Q: A tryptophan sits in a loop between helices of the target, flanked by an isoleucine and an aspartate. It belongs to a TPR repeat-containing protein from Methanohalophilus, possibly a single domain of it, and the binder is a nanobody.

Target: MEGMAAEKWFQLGFHAEYPEDKIRCYSRVLEVEKDSLIWDNEAIALVWTNKGIAHSDLTEYQEAIRCFDHALELDGNNPDIWYNRGIVYS

Starting binder: QVQLQESGGGLVQPGGSLRLSCAASGRTERIYFWSWFRQAPGKEREFVATANWRGDSVFYADSVQGRFTVSRDNAKNTVYLQMNSLKPEDTAVYYCAIFRSSSRGSFEEYWGQGTQVTVSS

The two are predicted to dock like this:
Amino acid sequence: MEGMAAEKWFQLGFHAEYPEDKIRCYSRVLEVEKDSLIWDNEAIALVWTNKGIAHSDLTEYQEAIRCFDHALELDGNNPDIWYNRGIVYS
Amino acid sequence: QVQLQESGGGLVQPGGSLRLSCAASGRTERIYFWSWFRQAPGKEREFVATANWRGDSVFYADSVQGRFTVSRDNAKNTVYLQMNSLKPEDTAVYYCAIFRSSSRGSFEEYWGQGTQVTVSS
């Protein structure tokens, strides 16, 4: 899974069956994109959001909140991110 | 639902140029990426290039870097792949793909039907 463009890592994570695999792939997207200009802030926020959802599916709620907070730093008025964050507390 | 239509493929000699177009129609809001992929006979589909939706950042596969250029026409919902210095190994069906968001942070992907590029003497 090395040497691939960030969007291939995202596609692998998106289609992965298990949340652990999703988290690994999304983390690679975020790592690759920190030195890249391809993905804008809103797209990176969406990657953080999907990673947070995967953590929530594993009942890793503190990690999920950290992911959603990263997403909100990039896209702070996005109601979908706030919704996902709110579900963790319910 | 999004429909993608590629065009501009054809037969060209080595060293030649082609410009592919990918036009999107249907629900085109919230597209984040436009990507080009290609598949040669008997081979796996391979990545060619990706651009963000504004077209101001583009990432290219090493095999095409410096020869291929992606551009956008936002008014036409169309992305282009300018292919210069074409080589026989560039022969493939070229596919356009887009990735858009839906509510709740998920991505949706859509693919075109492909356009044939043949580089031969």

How should I read what follows?

A: All structures and binding outcomes here are computed, not measured. Each trial mutates the parent, meaning the best design so far. Numbering is sequential along each chain and follows no antibody scheme.

Q: Do S102T and S103A, in the binder's CDR3, leave predicted affinity intact?

A: Yes, it is about the same, so the parent stays. Adding a methyl at one serine and removing a hydroxyl from the next are modest changes. Neither design has a reliable placement on the target.

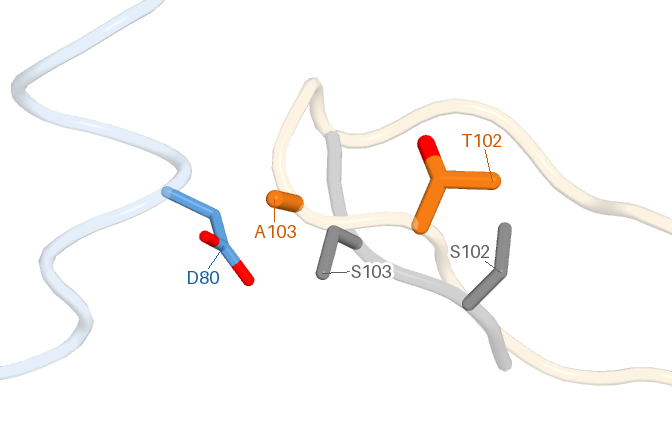
S102T and S103A near target Asp80, with old side chains gray, new ones orange and target residues blue. The close-ups each come from a single predicted structure, whose polar contacts are dashed; the text follows the consensus of the predictions, so the two can differ.

Q: Evaluate F33G in CDR1 together with F99L in CDR3.

A: Predicted affinity decreases, and the pair is dropped. One aromatic side chain disappears and another becomes aliphatic, but with both poses uncertain, no contact explains the decline.

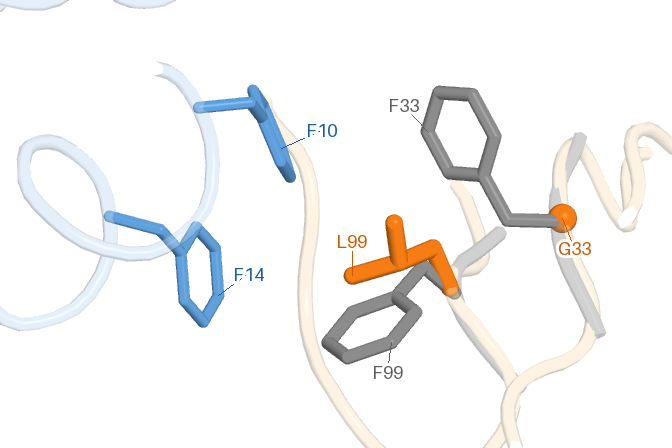
F33G and F99L with target Phe10 and Phe14.

Q: Is the R54K variant, in CDR2, predicted to bind more tightly than the parent?

A: No, modelled binding is essentially unchanged. Lysine keeps arginine's positive charge, and the binder still has no dependable pose. The starting design remains the parent.

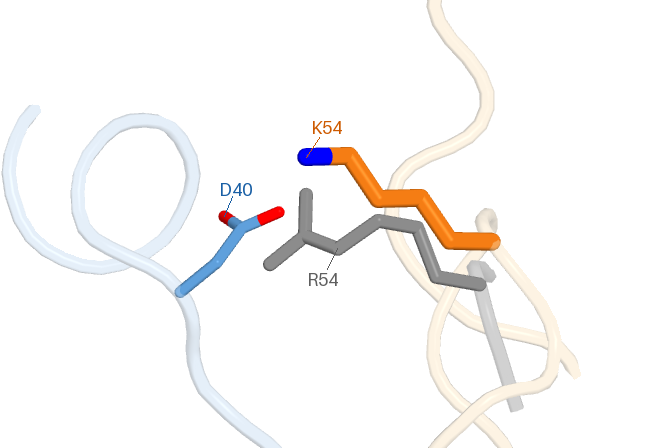
R54K with target Asp40.

Q: Do Y32D in CDR1 and R104Y in CDR3 weaken or strengthen predicted binding?

A: They weaken it and are discarded. Together they make the binder more negative, which might suit an acidic target poorly, but neither structure is certain enough to show that.

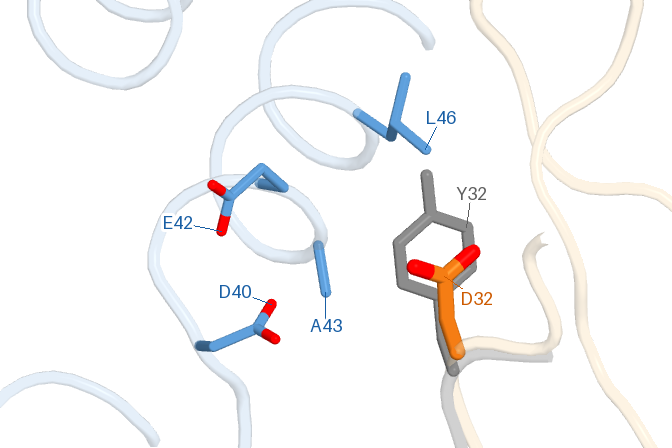
Y32D with target Asp40, Glu42, Ala43 and Leu46.

Q: Do G55V in CDR2 and S106D in CDR3 leave predicted affinity intact?

A: It actually increases greatly, and this variant becomes the parent. The binder now settles into a credible pose, with its Val55 against Asp40 in the target's tryptophan loop. Its Asp106 makes no lasting contact. Valine adds nonpolar surface and restricts a backbone that glycine leaves flexible, which may help, but the mutations arrive together and neither can take the credit alone.

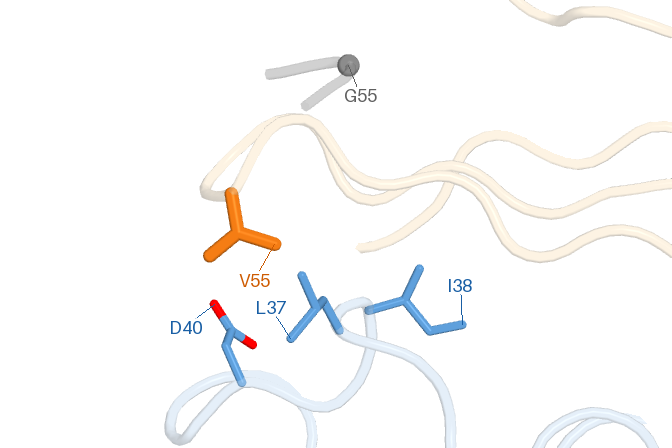
G55V with target Leu37, Ile38 and Asp40.

Q: What does S102E, in CDR3, do to predicted affinity?

A: Nothing discernible, so Ser102 stays. Both serine and glutamate only graze target Asp80, probably too lightly for the added negative charge to matter.

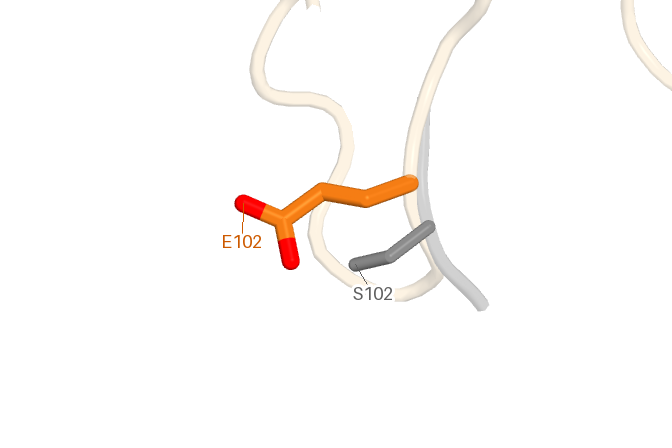
S102E, with no target residue close enough to be drawn.

Q: With F33N and S35L, both in CDR1, is binding expected to be tighter than the parent's?

A: No, it is predicted to be much weaker, and both are rejected. In the parent, binder Phe33 nestles against target Phe10, Ile38, Trp39 and Ala43, while binder Ser35 just brushes target Glu7. The variant has no trustworthy pose. A small polar asparagine is probably a poor substitute on that hydrophobic patch, though the bulkier leucine could also be responsible.

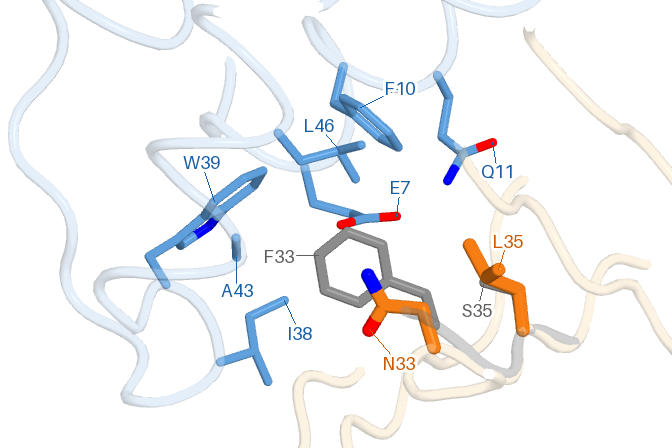
F33N and S35L with target Glu7, Phe10, Gln11, Ile38, Trp39 and Ala43.

Q: Does F99N, in CDR3, weaken or strengthen modelled binding?

A: It strengthens it, giving a new parent. Binder Phe99 lies against target Gln11 and Phe14, whereas Asn99 touches Phe10 and hydrogen-bonds to Gln11. Binder Ser35 also gains a hydrogen bond to Gln11, and framework Phe37 reaches target His15. At target Ile38, binder Phe33 and Asn52 lose contact while Val55 gains it. The smaller amide seems to offer Gln11 a polar partner that a phenyl ring cannot, and may let the neighbouring residues move closer.

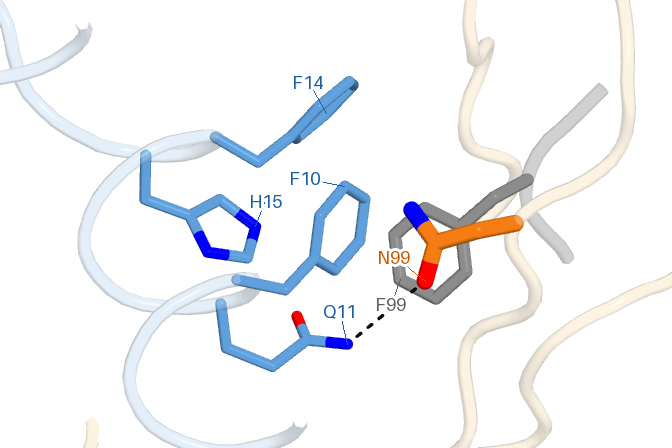
F99N with target Phe10, Gln11, Phe14 and His15.

Q: Does predicted affinity survive N52L and F59M in CDR2?

A: No, it drops sharply, and the parent stands. Binder Asn52 sits at the fringe of target Glu7 and Trp39, and binder Phe59 rests on target Ala5 and Lys8. With both replaced, the placement becomes unreliable. Flexible methionine may cover that surface less well than a flat ring, or leucine may be unwelcome beside the glutamate's charge.

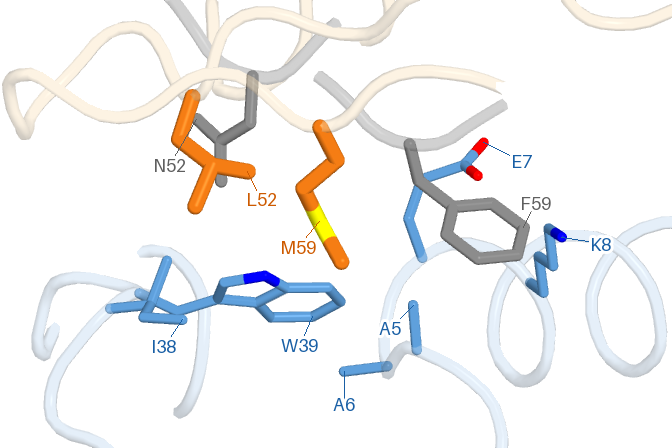
N52L and F59M with target Ala5, Glu7, Lys8, Ile38 and Trp39.

Q: Evaluate V55L in CDR2 combined with F107L in CDR3.

A: Predicted affinity decreases greatly, so neither is kept. Binder Phe107 fits among target Phe10, Phe14, Leu46, Val47 and Asn50, and its backbone hydrogen-bonds to Asn50. Leu107 loses Val47 and that bond. Binder Leu55 keeps valine's contact with target Ile38 and adds Asp40.

The pose shifts, bringing binder Phe33 and Thr50 onto Ile38 but breaking the hydrogen bonds from binder Ser35 to target Gln11 and from binder Ser57 to target Glu7. Leucine plausibly underfills the space that Phe107 occupies, although V55L may contribute.

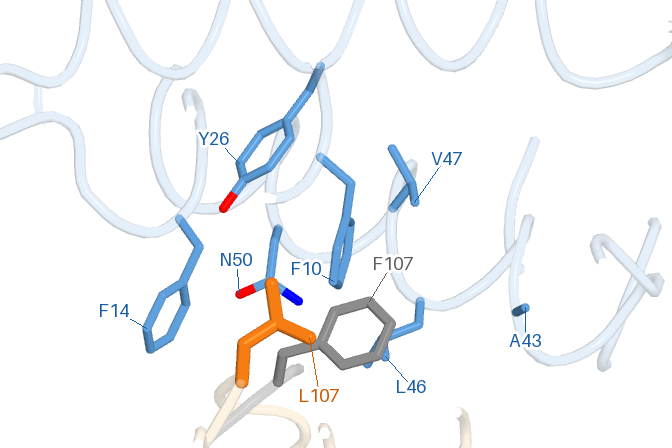
F107L with target Phe10, Phe14, Leu46, Val47 and Asn50.

Q: Is F59L alone, in CDR2, predicted to bind more tightly than the parent?

A: No, modelled binding is weaker, and Phe59 stays. Leucine leaves target Ala5 and Lys8 for Gly3, Met4 and Ile38 as the binder shifts. Fresh contacts form at Met4 and Ile38, but binder Phe33 loses target Phe10, Ser35 loses Gln11, and Phe37 loses His15. This suggests that the ring helps hold the binder in register along the target's first helix.

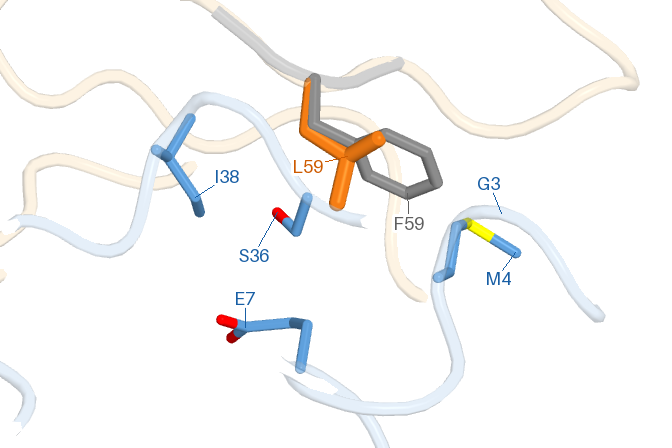
F59L with target Gly3, Met4, Glu7 and Ile38.

Q: Do T50I in CDR2 and E109D in CDR3 weaken or strengthen predicted binding?

A: They weaken it, and the parent is retained. Binder Glu109 lies along target Phe14 and His15 and hydrogen-bonds to the histidine. Aspartate, a carbon shorter, hardly reaches either. Binder Ile50 keeps threonine's contact with target Glu7 and adds Ile38. The pose moves, and binder Asn52 gains a hydrogen bond to the Ile38 backbone, but Ser35 and Ser57 lose theirs to target Gln11 and Glu7. Lost reach is a plausible cause, though T50I cannot be excluded.

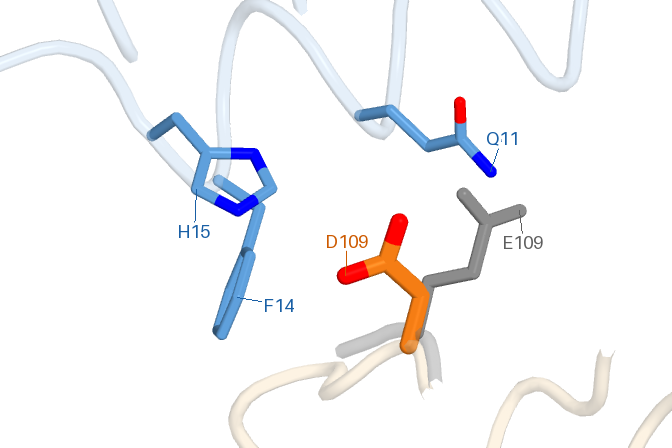
E109D with target Gln11, Phe14 and His15.

Q: Do D56N and S57R, in CDR2, leave predicted affinity intact?

A: It actually increases, and this is the new parent. Where binder Ser57 hydrogen-bonds to target Glu7, Arg57 forms a salt bridge and also leans on target Ile38. Binder Asn52 now hydrogen-bonds to Glu7, Phe59 touches it, and framework Tyr60 gains a backbone-mediated hydrogen bond with target Lys8. Position 56 has no persistent contact either way. The salt bridge is an appealing explanation, but removing a negative charge near an acidic surface could help too.

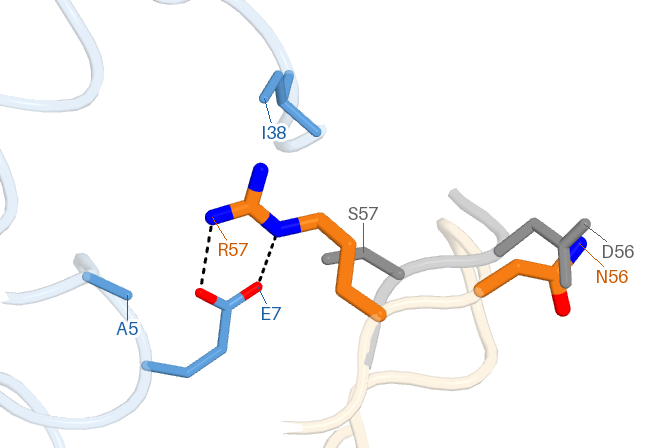
D56N and S57R with target Ala5, Glu7 and Ile38.

Q: How does G105R, in CDR3, affect predicted affinity?

A: It decreases greatly, so glycine stays. Binder Gly105 makes a backbone hydrogen bond with target Thr49. Arg105 instead lies against target Tyr83 and makes a backbone hydrogen bond with Asn84. Binder Asp106 loses target Ile53, and the Tyr60 bond to target Lys8 disappears. The loop probably needs glycine's small size or backbone freedom to sit close to Thr49.

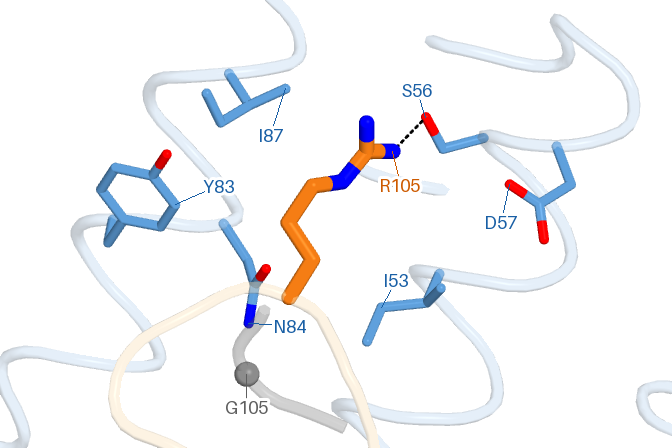
G105R with target Ile53, Tyr83 and Asn84.

Q: Is a variant with F33M in CDR1 and G105Q in CDR3 expected to bind more tightly than the parent?

A: No, predicted binding is far weaker, and it is set aside. The parent has binder Phe33 against target Glu7, Phe10 and Trp39, and Gly105 bonded to target Thr49, while the variant cannot be placed with confidence. That fits a need for glycine at 105, so it says little about methionine at 33 on its own.

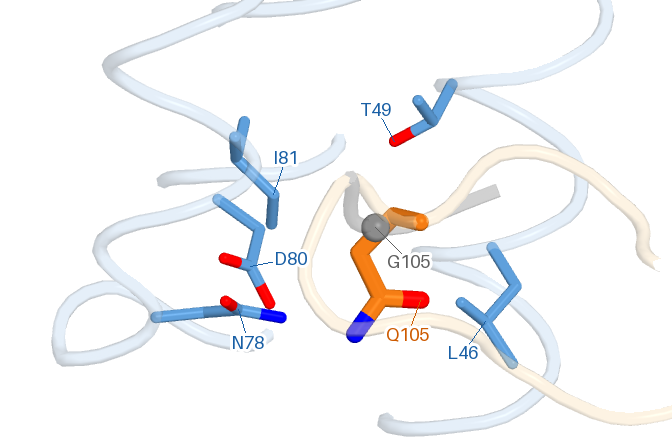
G105Q with target Leu46, Thr49, Asn78, Asp80 and Ile81.

Q: Do F33I in CDR1 and N52E in CDR2 weaken or strengthen modelled binding?

A: They weaken it greatly and are not carried forward. Binder Ile33 keeps target Phe10 and Trp39 but loses Glu7. Binder Glu52 gives up asparagine's hydrogen bond to Glu7, touches Trp39 and comes close to the like charge of target Asp40. Despite some new contacts elsewhere, binder Phe47 and Tyr60 let go of target Lys8. Charge repulsion and the missing ring could both contribute.

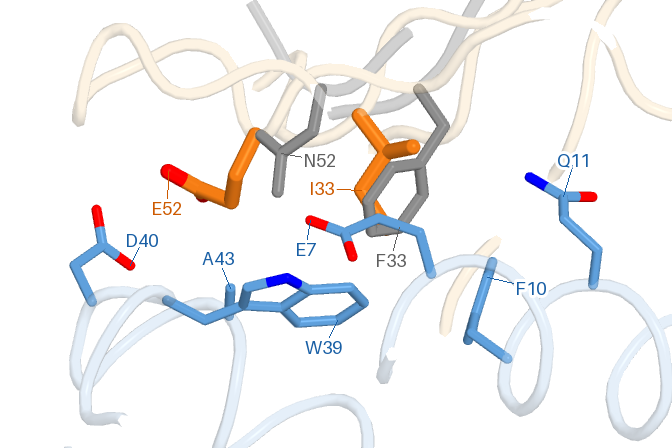
F33I and N52E with target Glu7, Phe10, Trp39 and Asp40.

Q: Which design comes out best overall?

A: The one carrying G55V, D56N, S57R, F99N and S106D. It is predicted to bind far better than the start, with a confidently modelled interface.

Final binder: QVQLQESGGGLVQPGGSLRLSCAASGRTERIYFWSWFRQAPGKEREFVATANWRVNRVFYADSVQGRFTVSRDNAKNTVYLQMNSLKPEDTAVYYCAINRSSSRGDFEEYWGQGTQVTVSS

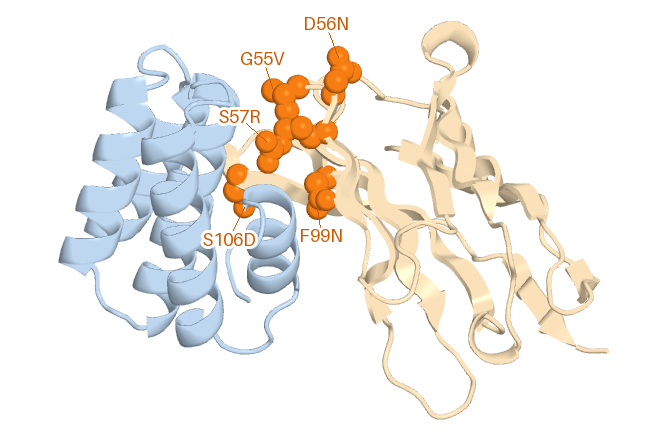
The whole final complex, with the target pale blue, the binder pale orange and side chains that differ from the start as orange spheres.

Q: What does this target want from a binder?

A: The predictions favor aromatic rings on its nonpolar patches: binder Phe33 against target Phe10 and Trp39, Phe107 among Phe10, Phe14, Leu46 and Val47, and Phe59 over Ala5 and Lys8. Only Phe59 is tested by a lone mutation.

They also favor matched polar partners. Binder Asn99 and Ser35 hydrogen-bond to target Gln11, and Glu109 is long enough to reach His15. Target Glu7 takes a salt bridge from binder Arg57 and a hydrogen bond from Asn52. Target Asp40 and Glu42 pair with binder Arg54, and Glu42 also hydrogen-bonds to Tyr32. Compact binder Val55 sits on target Ile38, and Gly105 lies close to Thr49, while position 102 seems tolerant.

The predictions argue against a long side chain at 105 and, less directly, against replacing those rings, shortening Glu109 or placing an acid near target Asp40. New hydrophobic contacts do not appear to compensate when the binder slips away from target Gln11 and His15.